Antibody Fv variants against a DUF2917 domain-containing protein

The target is a DUF2917 domain-containing protein from Andreprevotia.

Target sequence: MLNDQQHLNIPEQLQALPCGRVVVLPANAQVNVHAGLLWITDDGDQDIVLAAGNSHRGQGRMLAEALEPALFDVDRPDATPVAG

Starting Fv, numbered sequentially along each chain: VH: EVKLEESGGGLVQAGGSMKLSCVASGFTFSDYDMNWVRQSPEKGLEWVAEIEQKEISYATHYAESVKGRFSISRDDSRSTVYLQMNNLRAEDTGIYYCTRVLEYYGMVMDYWGQGTSVTVSS VL: DIVLTQSPASLAVSPGQRATISCRPSESYGYSGFYWVNWFQQKPGQPPKLLIYASSNLHSGVPARFTGSGSGTDFSLNIHPMEEDDIAMYFCQQLYGNIWTFGGGTKLEIK

Backbone model:
């Protein structure tokens, strides 16, 4: 289920996250890091640190923390309800 | 349609206390970090305190100038953020704004209330 | 501590001309100087209103005559063409870690 900010109908854009900040990502989303360093935690028992050029598809609830100021995009689930 | 409405300001003596409220509407309040920012002619815009959204466990942060004296809190069922201000000083005088944080696109205070005036007499 | 230095403190511009406002963070953050600021407009008796976020993105409803640019420790807000409705104070803002910082402001007037 998408939260209020995740429902925004925004053109595909890179997201920017200041060092030390945490954001909630859409469940099961793929994160693609373009700059900086992003620490991903999810329901899948993994702490994943992503540097520029790397990607990760999370499991369940996802949080991201910027260990360095980060620029990334998110391949979101479809805005309609997901089957399954 | 986003609306933030502050209240609770007024005149208070130095050393006194005051509690500000900000009622929000037009968005899902629990999904947003909320802040207090004050403004005075002497210091301009000055961030005061932040309380983060429910999913980030309502973490709180304070400007060094208010740490230990001010306490930010929220009641998501009433879509309201509060600022408890204790041991007030003359330099706390200003207009206090409630702001919402849009966390996509680099973190920004995208909506502000009209503000409530606080005057601390010495 | 981060200080955002805005210049000039006051600026007078004729209608139709270009206004340029600078914001300089005291430190450069990020891997290769990558970072950003947000810009706000404030008219007398009103709260600040968001103009530009993440250095160069226009907030909904903001006229295209406003543009933002810059990186590292050197950011600018441009207004072209200048209109009388643009008379206001302008502030930059940055978040680093959990500390929000504002510039000292620039007063924009008609020449």
């Amino acid at each position: 289920m998408l939260n209020d900010q995740q429902h925004l109908n925004i053109p595909e854009q890179l997201q920017a996250l200041p060092c030390g900040r945490v954001v909630v990502l859409p469940a099961n989303a793929q994160v693609n890091v373009h700059a900086g360093l992003l620490w991903i935690t999810d329901d899948g028992d993994q702490d994943i640190v992503l540097a520029a050029g790397n990607s990760h598809r999370g499991q369940g609830r996802m949080l991201a923390e910027a260990l360095e100021p980060a620029l990334f995009d998110v391949d979101r689930p479809d805005a309609t309800p997901v089957a399954g | 349609e986003v609306k933030l409405e502050e209240s609770g300001g007024g005149l208070v003596q130095a050393g006194g206390s005051m509690k500000l409220s900000c009622v929000a509407s037009g968005f899902t309040f629990s999904d947003y970090d909320m802040n207090w920012v004050r403004q005075s002619p002497e210091k301009g815009l000055e961030w005061v305190a932040e309380i983060e959204q429910k999913e980030i466990s309502y973490a709180t942060h304070y400007a060094e100038s208010v740490k230990g004296r001010f306490s930010i809190s929220r009641d998501d069922s009433r879509s309201t953020v509060y600022l408890q201000m204790n041991n007030l000083r003359a330099e706390d005088t200003g207009i206090y704004y409630c702001t919402r944080v849009l966390e996509y696109y680099g973190m920004v205070m995208d909506y502000w209330g009209q503000g409530t005036s606080v005057t601390v007499s010495s | 501590d981060i200080v955002l230095t805005q210049s000039p403190a006051s600026l007078a511009v004729s209608p139709g001309q270009r206004a340029t406002i600078s914001c300089r963070p005291s430190e450069s953050y990020g891997y290769s100087g990558f970072y950003w600021v947000n810009w706000f407009q404030q008219k007398p008796g009103q709260p600040p209103k968001l103009l530009i976020y993440a250095s160069s993105n226009l907030h909904s409803g903001v006229p295209a005559r406003f543009t933002g640019s810059g990186s590292g420790t050197d950011f600018s807000l441009n207004i072209h063409p200048m209109e009388e409705d643009d008379i206001a104070m302008y502030f930059c803002q940055q978040l680093y870690g959990n500390i929000w910082t504002f510039g000292g402001g620039t007063k924009l007037e008609i020449k």

All structures and binding outcomes described here are computed predictions, not experimental measurements.

1. Heavy-chain p.Glu50Pro/p.Tyr104Phe is disfavored by the calculation relative to the starting design, which remains the incumbent. In that design, Glu50 forms a salt bridge with target Arg21, while Tyr104 lies against target Gln5, Gln6 and Gln15 and hydrogen-bonds to Gln6. The variant cannot be placed reliably on the target. Proline removes a charge and constrains the backbone, a plausible cause, although the mutations are not tested separately.

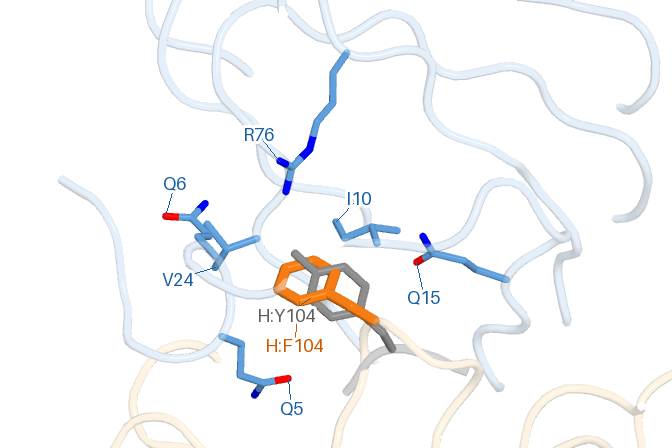
Heavy-chain p.Tyr104Phe with target Gln5, Gln6 and Gln15, showing the old side chain in gray, the new in orange and the target's residues in blue. Dashes in these pictures mark polar contacts in a single prediction; the text counts only contacts that most of the models share.

2. With heavy-chain p.Ile56Leu/p.Glu103Asp, predicted affinity is essentially unchanged, and the incumbent stands. Leucine covers target Val22 and Val24 as isoleucine does. The shorter Asp103 keeps its hydrogen bonds to target Gln5 and its contact with Val23. Both mutations preserve side-chain character, which probably explains the tolerance.

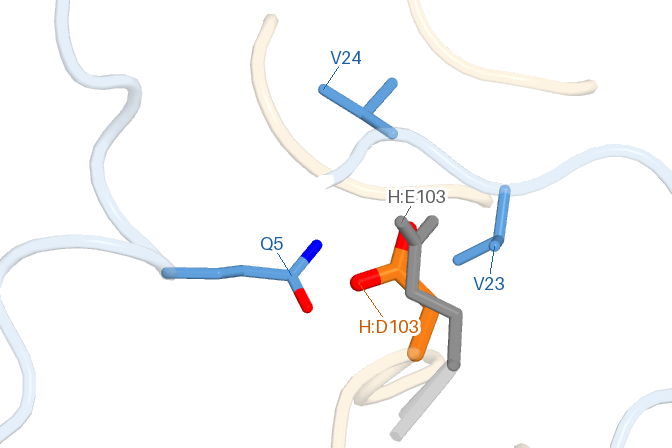
Heavy-chain p.Glu103Asp with target Gln5, Val23 and Val24.

3. Heavy-chain p.Tyr104Val with light-chain p.Tyr53Asn is neutral in the calculation and is not retained. Valine gives up the tyrosine's contacts with target Gln5, Gln6 and Gln15 and only grazes Leu8. Light-chain framework position 53 loses a faint contact with target Gln13. Neither tyrosine appears essential in this pose.

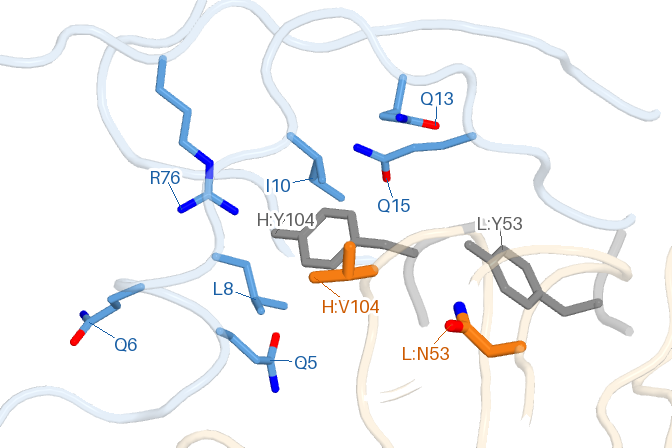
Heavy-chain p.Tyr104Val and light-chain p.Tyr53Asn with target Gln5, Gln6, Leu8, Gln13 and Gln15.

4. Heavy-chain p.Glu103Asn with light-chain p.Gly97Val leaves predicted affinity about level, so the incumbent stays. Position 103 loses its hydrogen bonds to target Gln5, and position 97 loses its main-chain hydrogen bond with target Cys19. The Fv shifts, and heavy-chain Thr28 leaves target Asp4. These polar contacts seem dispensable, perhaps because water can satisfy the same groups.

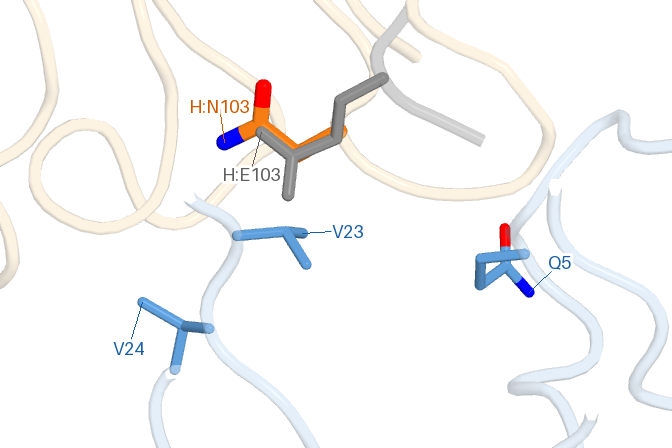
Heavy-chain p.Glu103Asn with target Gln5, Val23 and Val24.

5. The calculation neither favors nor disfavors heavy-chain p.Asp31His with light-chain p.Trp36Val, and both are dropped. His31 loses the aspartate's hold on target Asn3, Asp4 and Gln5. Trp36 spans target Ala16, Leu17, Pro18 and Pro69, whereas valine just reaches Ala16. New contacts, including heavy-chain Tyr104 with target Pro26 and light-chain Phe34 with target Ala16, may offset these losses.

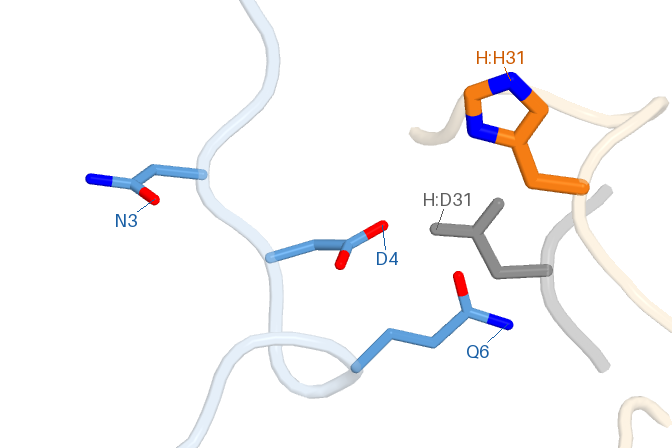
Heavy-chain p.Asp31His with target Asn3, Asp4 and Gln6.

6. Light-chain p.Tyr29Phe/p.Tyr96Leu makes no appreciable difference to predicted affinity and is set aside. Position 29 skims target Pro69 with or without its hydroxyl. Leu96 exchanges the tyrosine's packing against target Cys19 for a glancing contact with Pro18, suggesting that this packing contributes little.

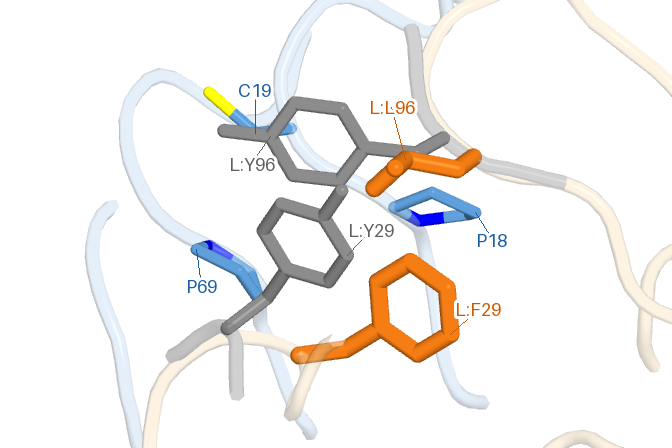
Light-chain p.Tyr29Phe/p.Tyr96Leu with target Pro18, Cys19 and Pro69.

7. For heavy-chain p.Thr28Ser/p.Val101Ile, predicted affinity again holds steady, and the incumbent is kept. Serine still rests against target Asp4 but lacks the threonine's hydrogen bond. Position 101 is only marginally in contact with target Gln5 as either valine or isoleucine. Small adjustments beside the target's N-terminus seem to matter little.

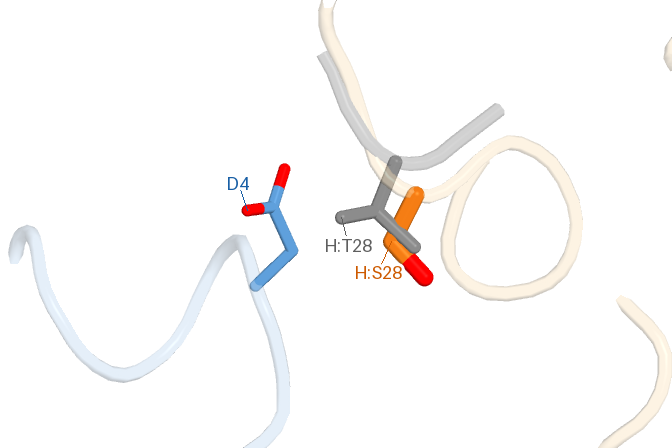
Heavy-chain p.Thr28Ser with target Asp4.

8. Light-chain p.Leu95Thr/p.Gly97Ser is calculated to be on a par with the incumbent and does not replace it. Threonine loses most of the leucine's contact with target Pro18 and Arg21, while Ser97 preserves the main-chain hydrogen bond to target Cys19. Heavy-chain Glu103 gains a salt bridge to Arg21 as heavy-chain Glu52 loses its own, so one acid may be substituting for another.

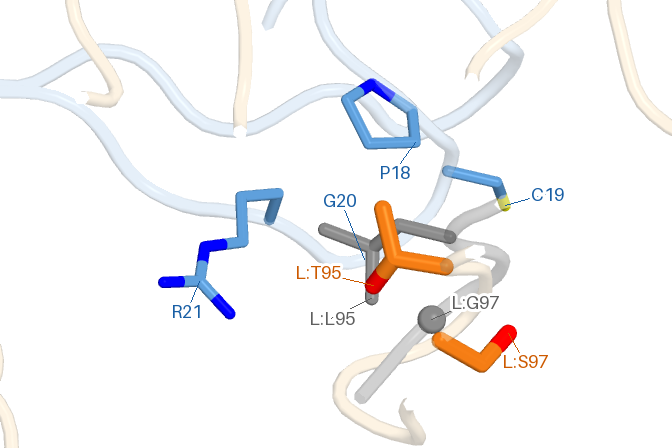
Light-chain p.Leu95Thr/p.Gly97Ser with target Pro18, Cys19, Gly20 and Arg21.

9. Predicted affinity decreases with heavy-chain p.Ile56Ser/p.Glu103Met, and the pair is discarded. No dependable model of the complex emerges. In the incumbent, Ile56 covers target Val22 and Val24, and Glu103 hydrogen-bonds to target Gln5. Because variant 4 tolerates losing those hydrogen bonds, the likelier cause is the small, polar serine, which is poorly suited to covering valines. An effect of methionine cannot be excluded.

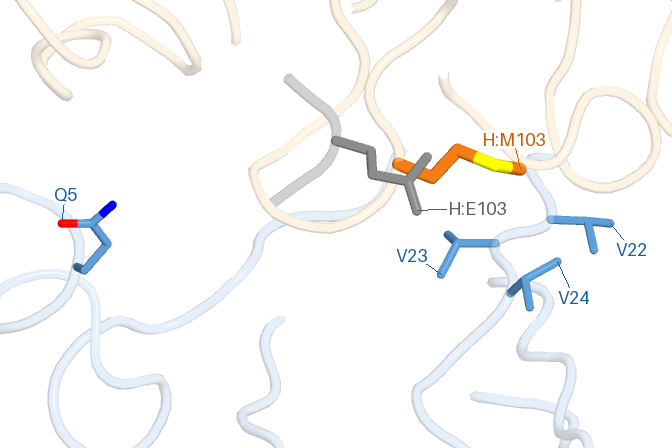
Heavy-chain p.Glu103Met with target Gln5, Val22, Val23 and Val24.

10. Light-chain p.Ser32Ile/p.Trp36Phe is favored by the calculation and becomes the incumbent. Ser32 has no lasting contact, whereas isoleucine lies against target Ala35, Pro69, Ala70 and Leu71. Phe36 keeps the tryptophan's contacts with target Ala16, Leu17, Pro18 and Pro69. The Fv settles differently, bringing light-chain Tyr35 onto target Ala16 and Leu71. Wider burial of nonpolar surface is a likely explanation, though the credit belongs to the pair.

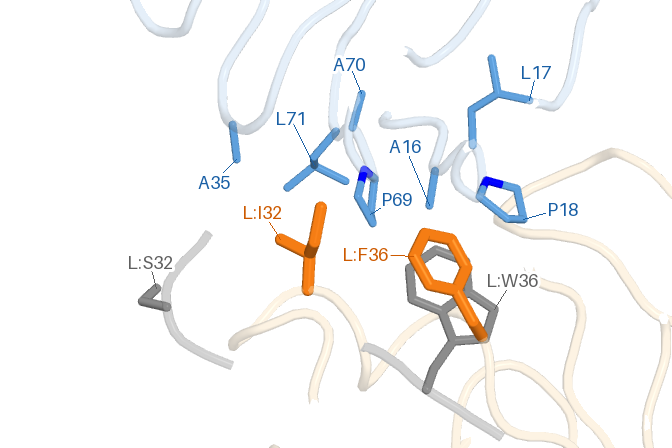
Light-chain p.Ser32Ile/p.Trp36Phe with target Ala16, Leu17, Pro18, Ala35, Pro69, Ala70 and Leu71, the old binder overlaid on the new pose.

11. Predicted affinity increases with heavy-chain p.Glu52Gln/p.Tyr104Phe, and both mutations are carried forward. Position 52 trades a salt bridge with target Arg21 for a hydrogen bond to the main chain of Val22, and neighboring heavy-chain Gln53 gains contact with target Val24. The ring at 104 moves from target Gln5 and Ile10 to Gln13. With heavy-chain Asp33 and Glu50 already serving Arg21, a neutral amide may be more useful than another acid. Phe104 also occurs in variant 1, which points suspicion there toward Pro50, although the backgrounds differ.

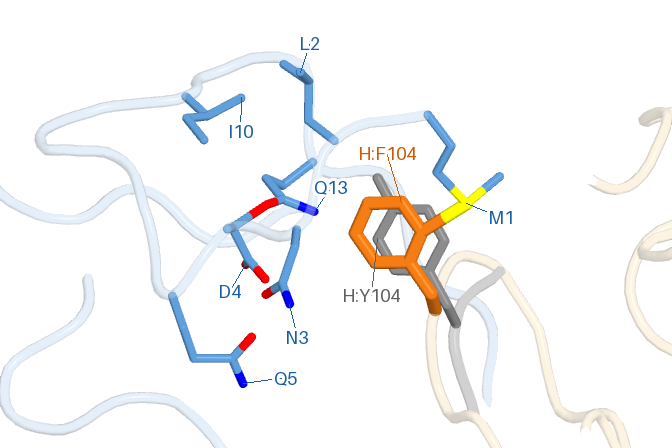
Heavy-chain p.Tyr104Phe with target Gln5, Ile10 and Gln13.

12. The calculation disfavors light-chain p.Tyr35Leu/p.Trp100Phe, leaving variant 11 as the incumbent. Tyr35 lies across target Ala16 and Leu71, but leucine makes no persistent contact. Position 100 only brushes target Arg21 with either ring. The pose changes, and heavy-chain Tyr105 loses its main-chain hydrogen bond with target Ala16. Position 35 may need the reach of an aromatic ring, though the smaller residue at 100 could also disturb the Fv itself.

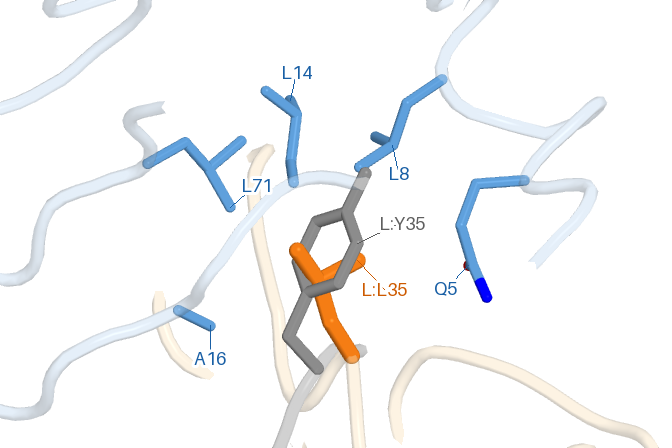
Light-chain p.Tyr35Leu with target Leu14, Ala16 and Leu71.

13. Heavy-chain p.Glu103Leu with light-chain p.Phe36Leu increases predicted affinity and takes over as the incumbent. Glu103 by now only skims target Gln15 and Val23, and its replacement has no stable contact. Leu36 keeps target Ala16 and Pro18 but releases Leu17. As the pose adjusts, heavy-chain Phe104 moves from target Gln13 onto Leu25 and Pro26, and light-chain Tyr31 reaches target Ala35. The benefit is probably indirect, arising from a better overall fit or removal of an unpaired charge. Phe104 reaches the same patch in variant 12, so that contact alone is not sufficient.

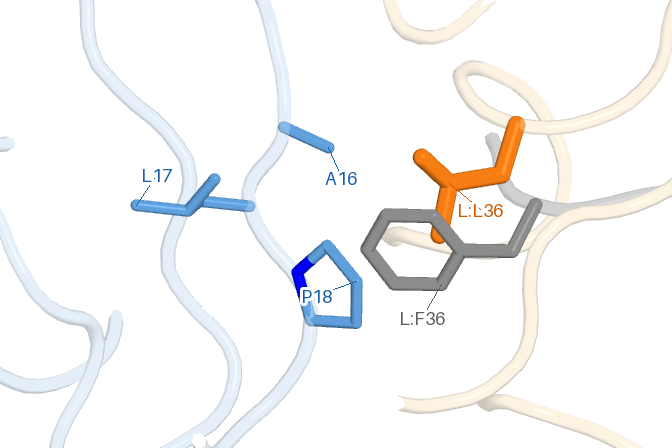
Light-chain p.Phe36Leu with target Ala16, Leu17 and Pro18.

14. With heavy-chain p.Leu102Asn and light-chain p.Leu36Phe, predicted affinity decreases sharply, and variant 13 is kept. Phe36 regains target Leu17, but the Fv shifts: heavy-chain Phe104 leaves target Leu25 and Pro26, and light-chain Tyr29 loses a hydrogen bond to the main chain of target Cys19. Neither residue at 102 holds the target. Since Phe36 is present in earlier incumbents, its return may not explain the whole loss, and Leu102 may support the shape of heavy-chain CDR3.

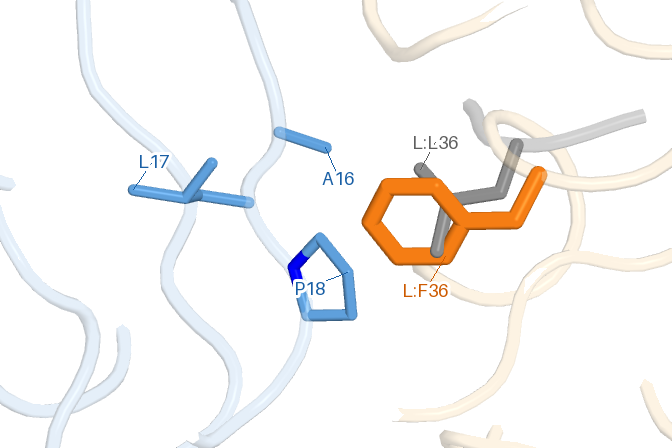
Light-chain p.Leu36Phe with target Ala16, Leu17 and Pro18.

15. Heavy-chain p.Ile56Leu/p.Met107Pro is disfavored by the calculation and is not adopted. Leu56 keeps target Val22, Val23 and Val24 and adds Leu63. Pro107 gives up the methionine's contact with target Leu17 and scarcely meets Ala16, while light-chain Tyr29 loses its hydrogen bond to target Cys19. Leu56 is tolerated in variant 2, so the short, rigid proline is the more probable cause.

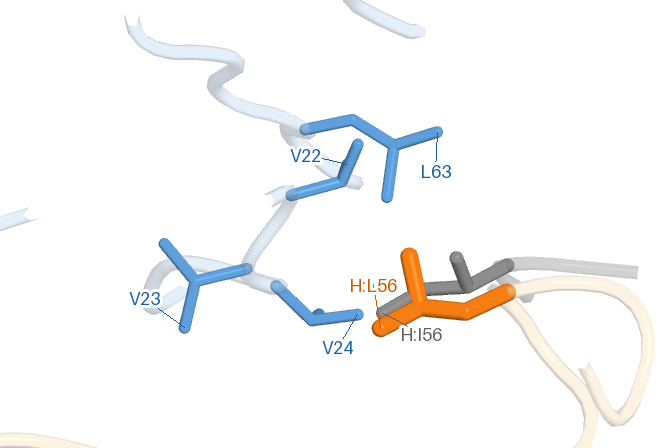
Heavy-chain p.Ile56Leu with target Val22, Val23, Val24 and Leu63.

16. A large decrease in predicted affinity follows heavy-chain p.Phe104Leu with light-chain p.Leu95Pro, and the incumbent stands. Leu104 rests against target Gln15 but loses the backbone hydrogen bond to it, along with the ring's contacts with Leu25 and Pro26. Pro95 leaves target Arg21 and only grazes Pro18. In the altered pose, light-chain Asn98 also loses its hydrogen bond to Arg21. Variants 3 and 8 tolerate smaller residues at these positions, so the loss may reflect either the demands of the newer pose or proline's constraint on the loop.

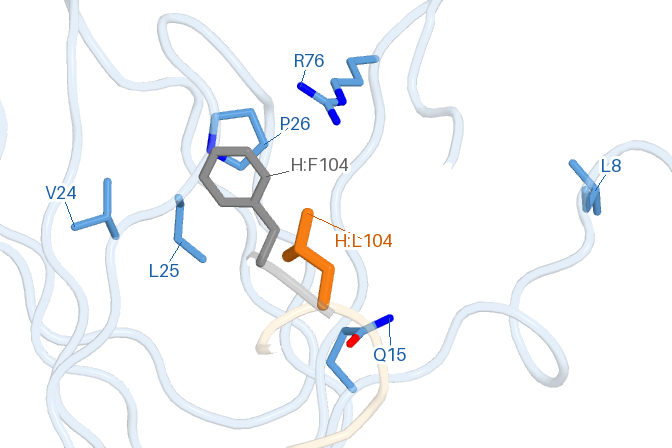
Heavy-chain p.Phe104Leu with target Gln15, Leu25 and Pro26.

17. The calculation strongly disfavors heavy-chain p.Gln53His/p.Tyr105Phe, and neither mutation is kept. His53 loses the glutamine's contact with target Val24. Phe105, lacking a hydroxyl, loses the hydrogen bond to target Gln13 and keeps only slight contact with Leu14 and Gln15. The Fv moves, separating heavy-chain Gln52 from target Val22 and heavy-chain Phe104 from target Leu25 and Pro26. Either original residue may help hold the neighboring contacts in register.

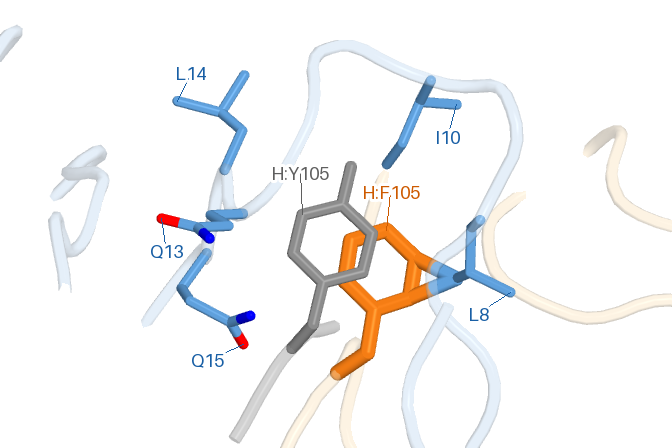
Heavy-chain p.Tyr105Phe with target Gln13, Leu14 and Gln15.

The best design overall is variant 13, carrying heavy-chain p.Glu52Gln/p.Glu103Leu/p.Tyr104Phe and light-chain p.Ser32Ile/p.Trp36Leu. Its predicted affinity is far higher than that of the starting design, and its interface is modelled with confidence.

Final Fv: VH: EVKLEESGGGLVQAGGSMKLSCVASGFTFSDYDMNWVRQSPEKGLEWVAEIQQKEISYATHYAESVKGRFSISRDDSRSTVYLQMNNLRAEDTGIYYCTRVLLFYGMVMDYWGQGTSVTVSS VL: DIVLTQSPASLAVSPGQRATISCRPSESYGYIGFYLVNWFQQKPGQPPKLLIYASSNLHSGVPARFTGSGSGTDFSLNIHPMEEDDIAMYFCQQLYGNIWTFGGGTKLEIK

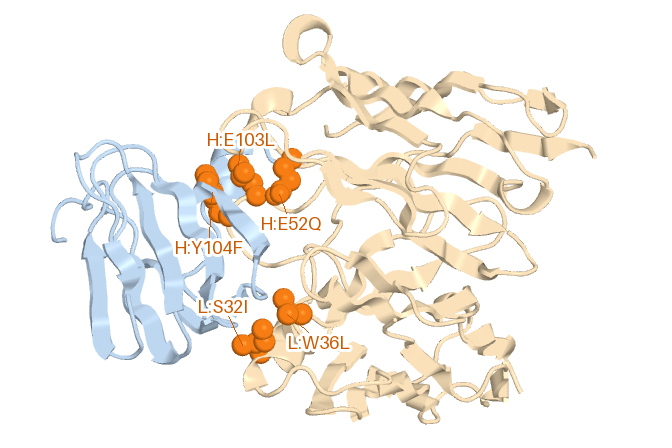
The final complex, with the target in pale blue, the binder in pale orange and side chains that differ from the start as orange spheres.

Against this target, the predictions favor broad nonpolar coverage with selected polar anchors. Target Ala16, Pro18, Ala35, Pro69 and Leu71 are best met by light-chain CDR1 with aromatic residues at 31 and 35 and aliphatic ones at 32 and 36. On the heavy chain, the favored design places a branched hydrophobe at 56 over target Val22 to Val24, Phe104 on target Leu25 and Pro26, and Met107 on target Leu17.

Target Arg21 is the main charged anchor, paired with heavy-chain Asp33 and Glu50 and flanked by light-chain Leu95 and Asn98. Heavy-chain Glu55 also pairs with target Arg61, whereas neutral residues are preferred at heavy-chain 52 and 103. Hydrogen bonds run from heavy-chain Gln52 and Tyr105 to target Val22 and Gln13, and from light-chain Tyr29 to target Cys19. The starting contacts with target Asn3 to Gln6 appear dispensable.

Because every mutation is tested in a pair, the cautions are inferences. The predictions argue against proline at heavy-chain 50 or 107 or light-chain 95, against small polar residues at heavy-chain 56 or 102, and, in the later poses, against removing the rings at light-chain 35 and heavy-chain 104 or replacing heavy-chain Gln53 and Tyr105 together.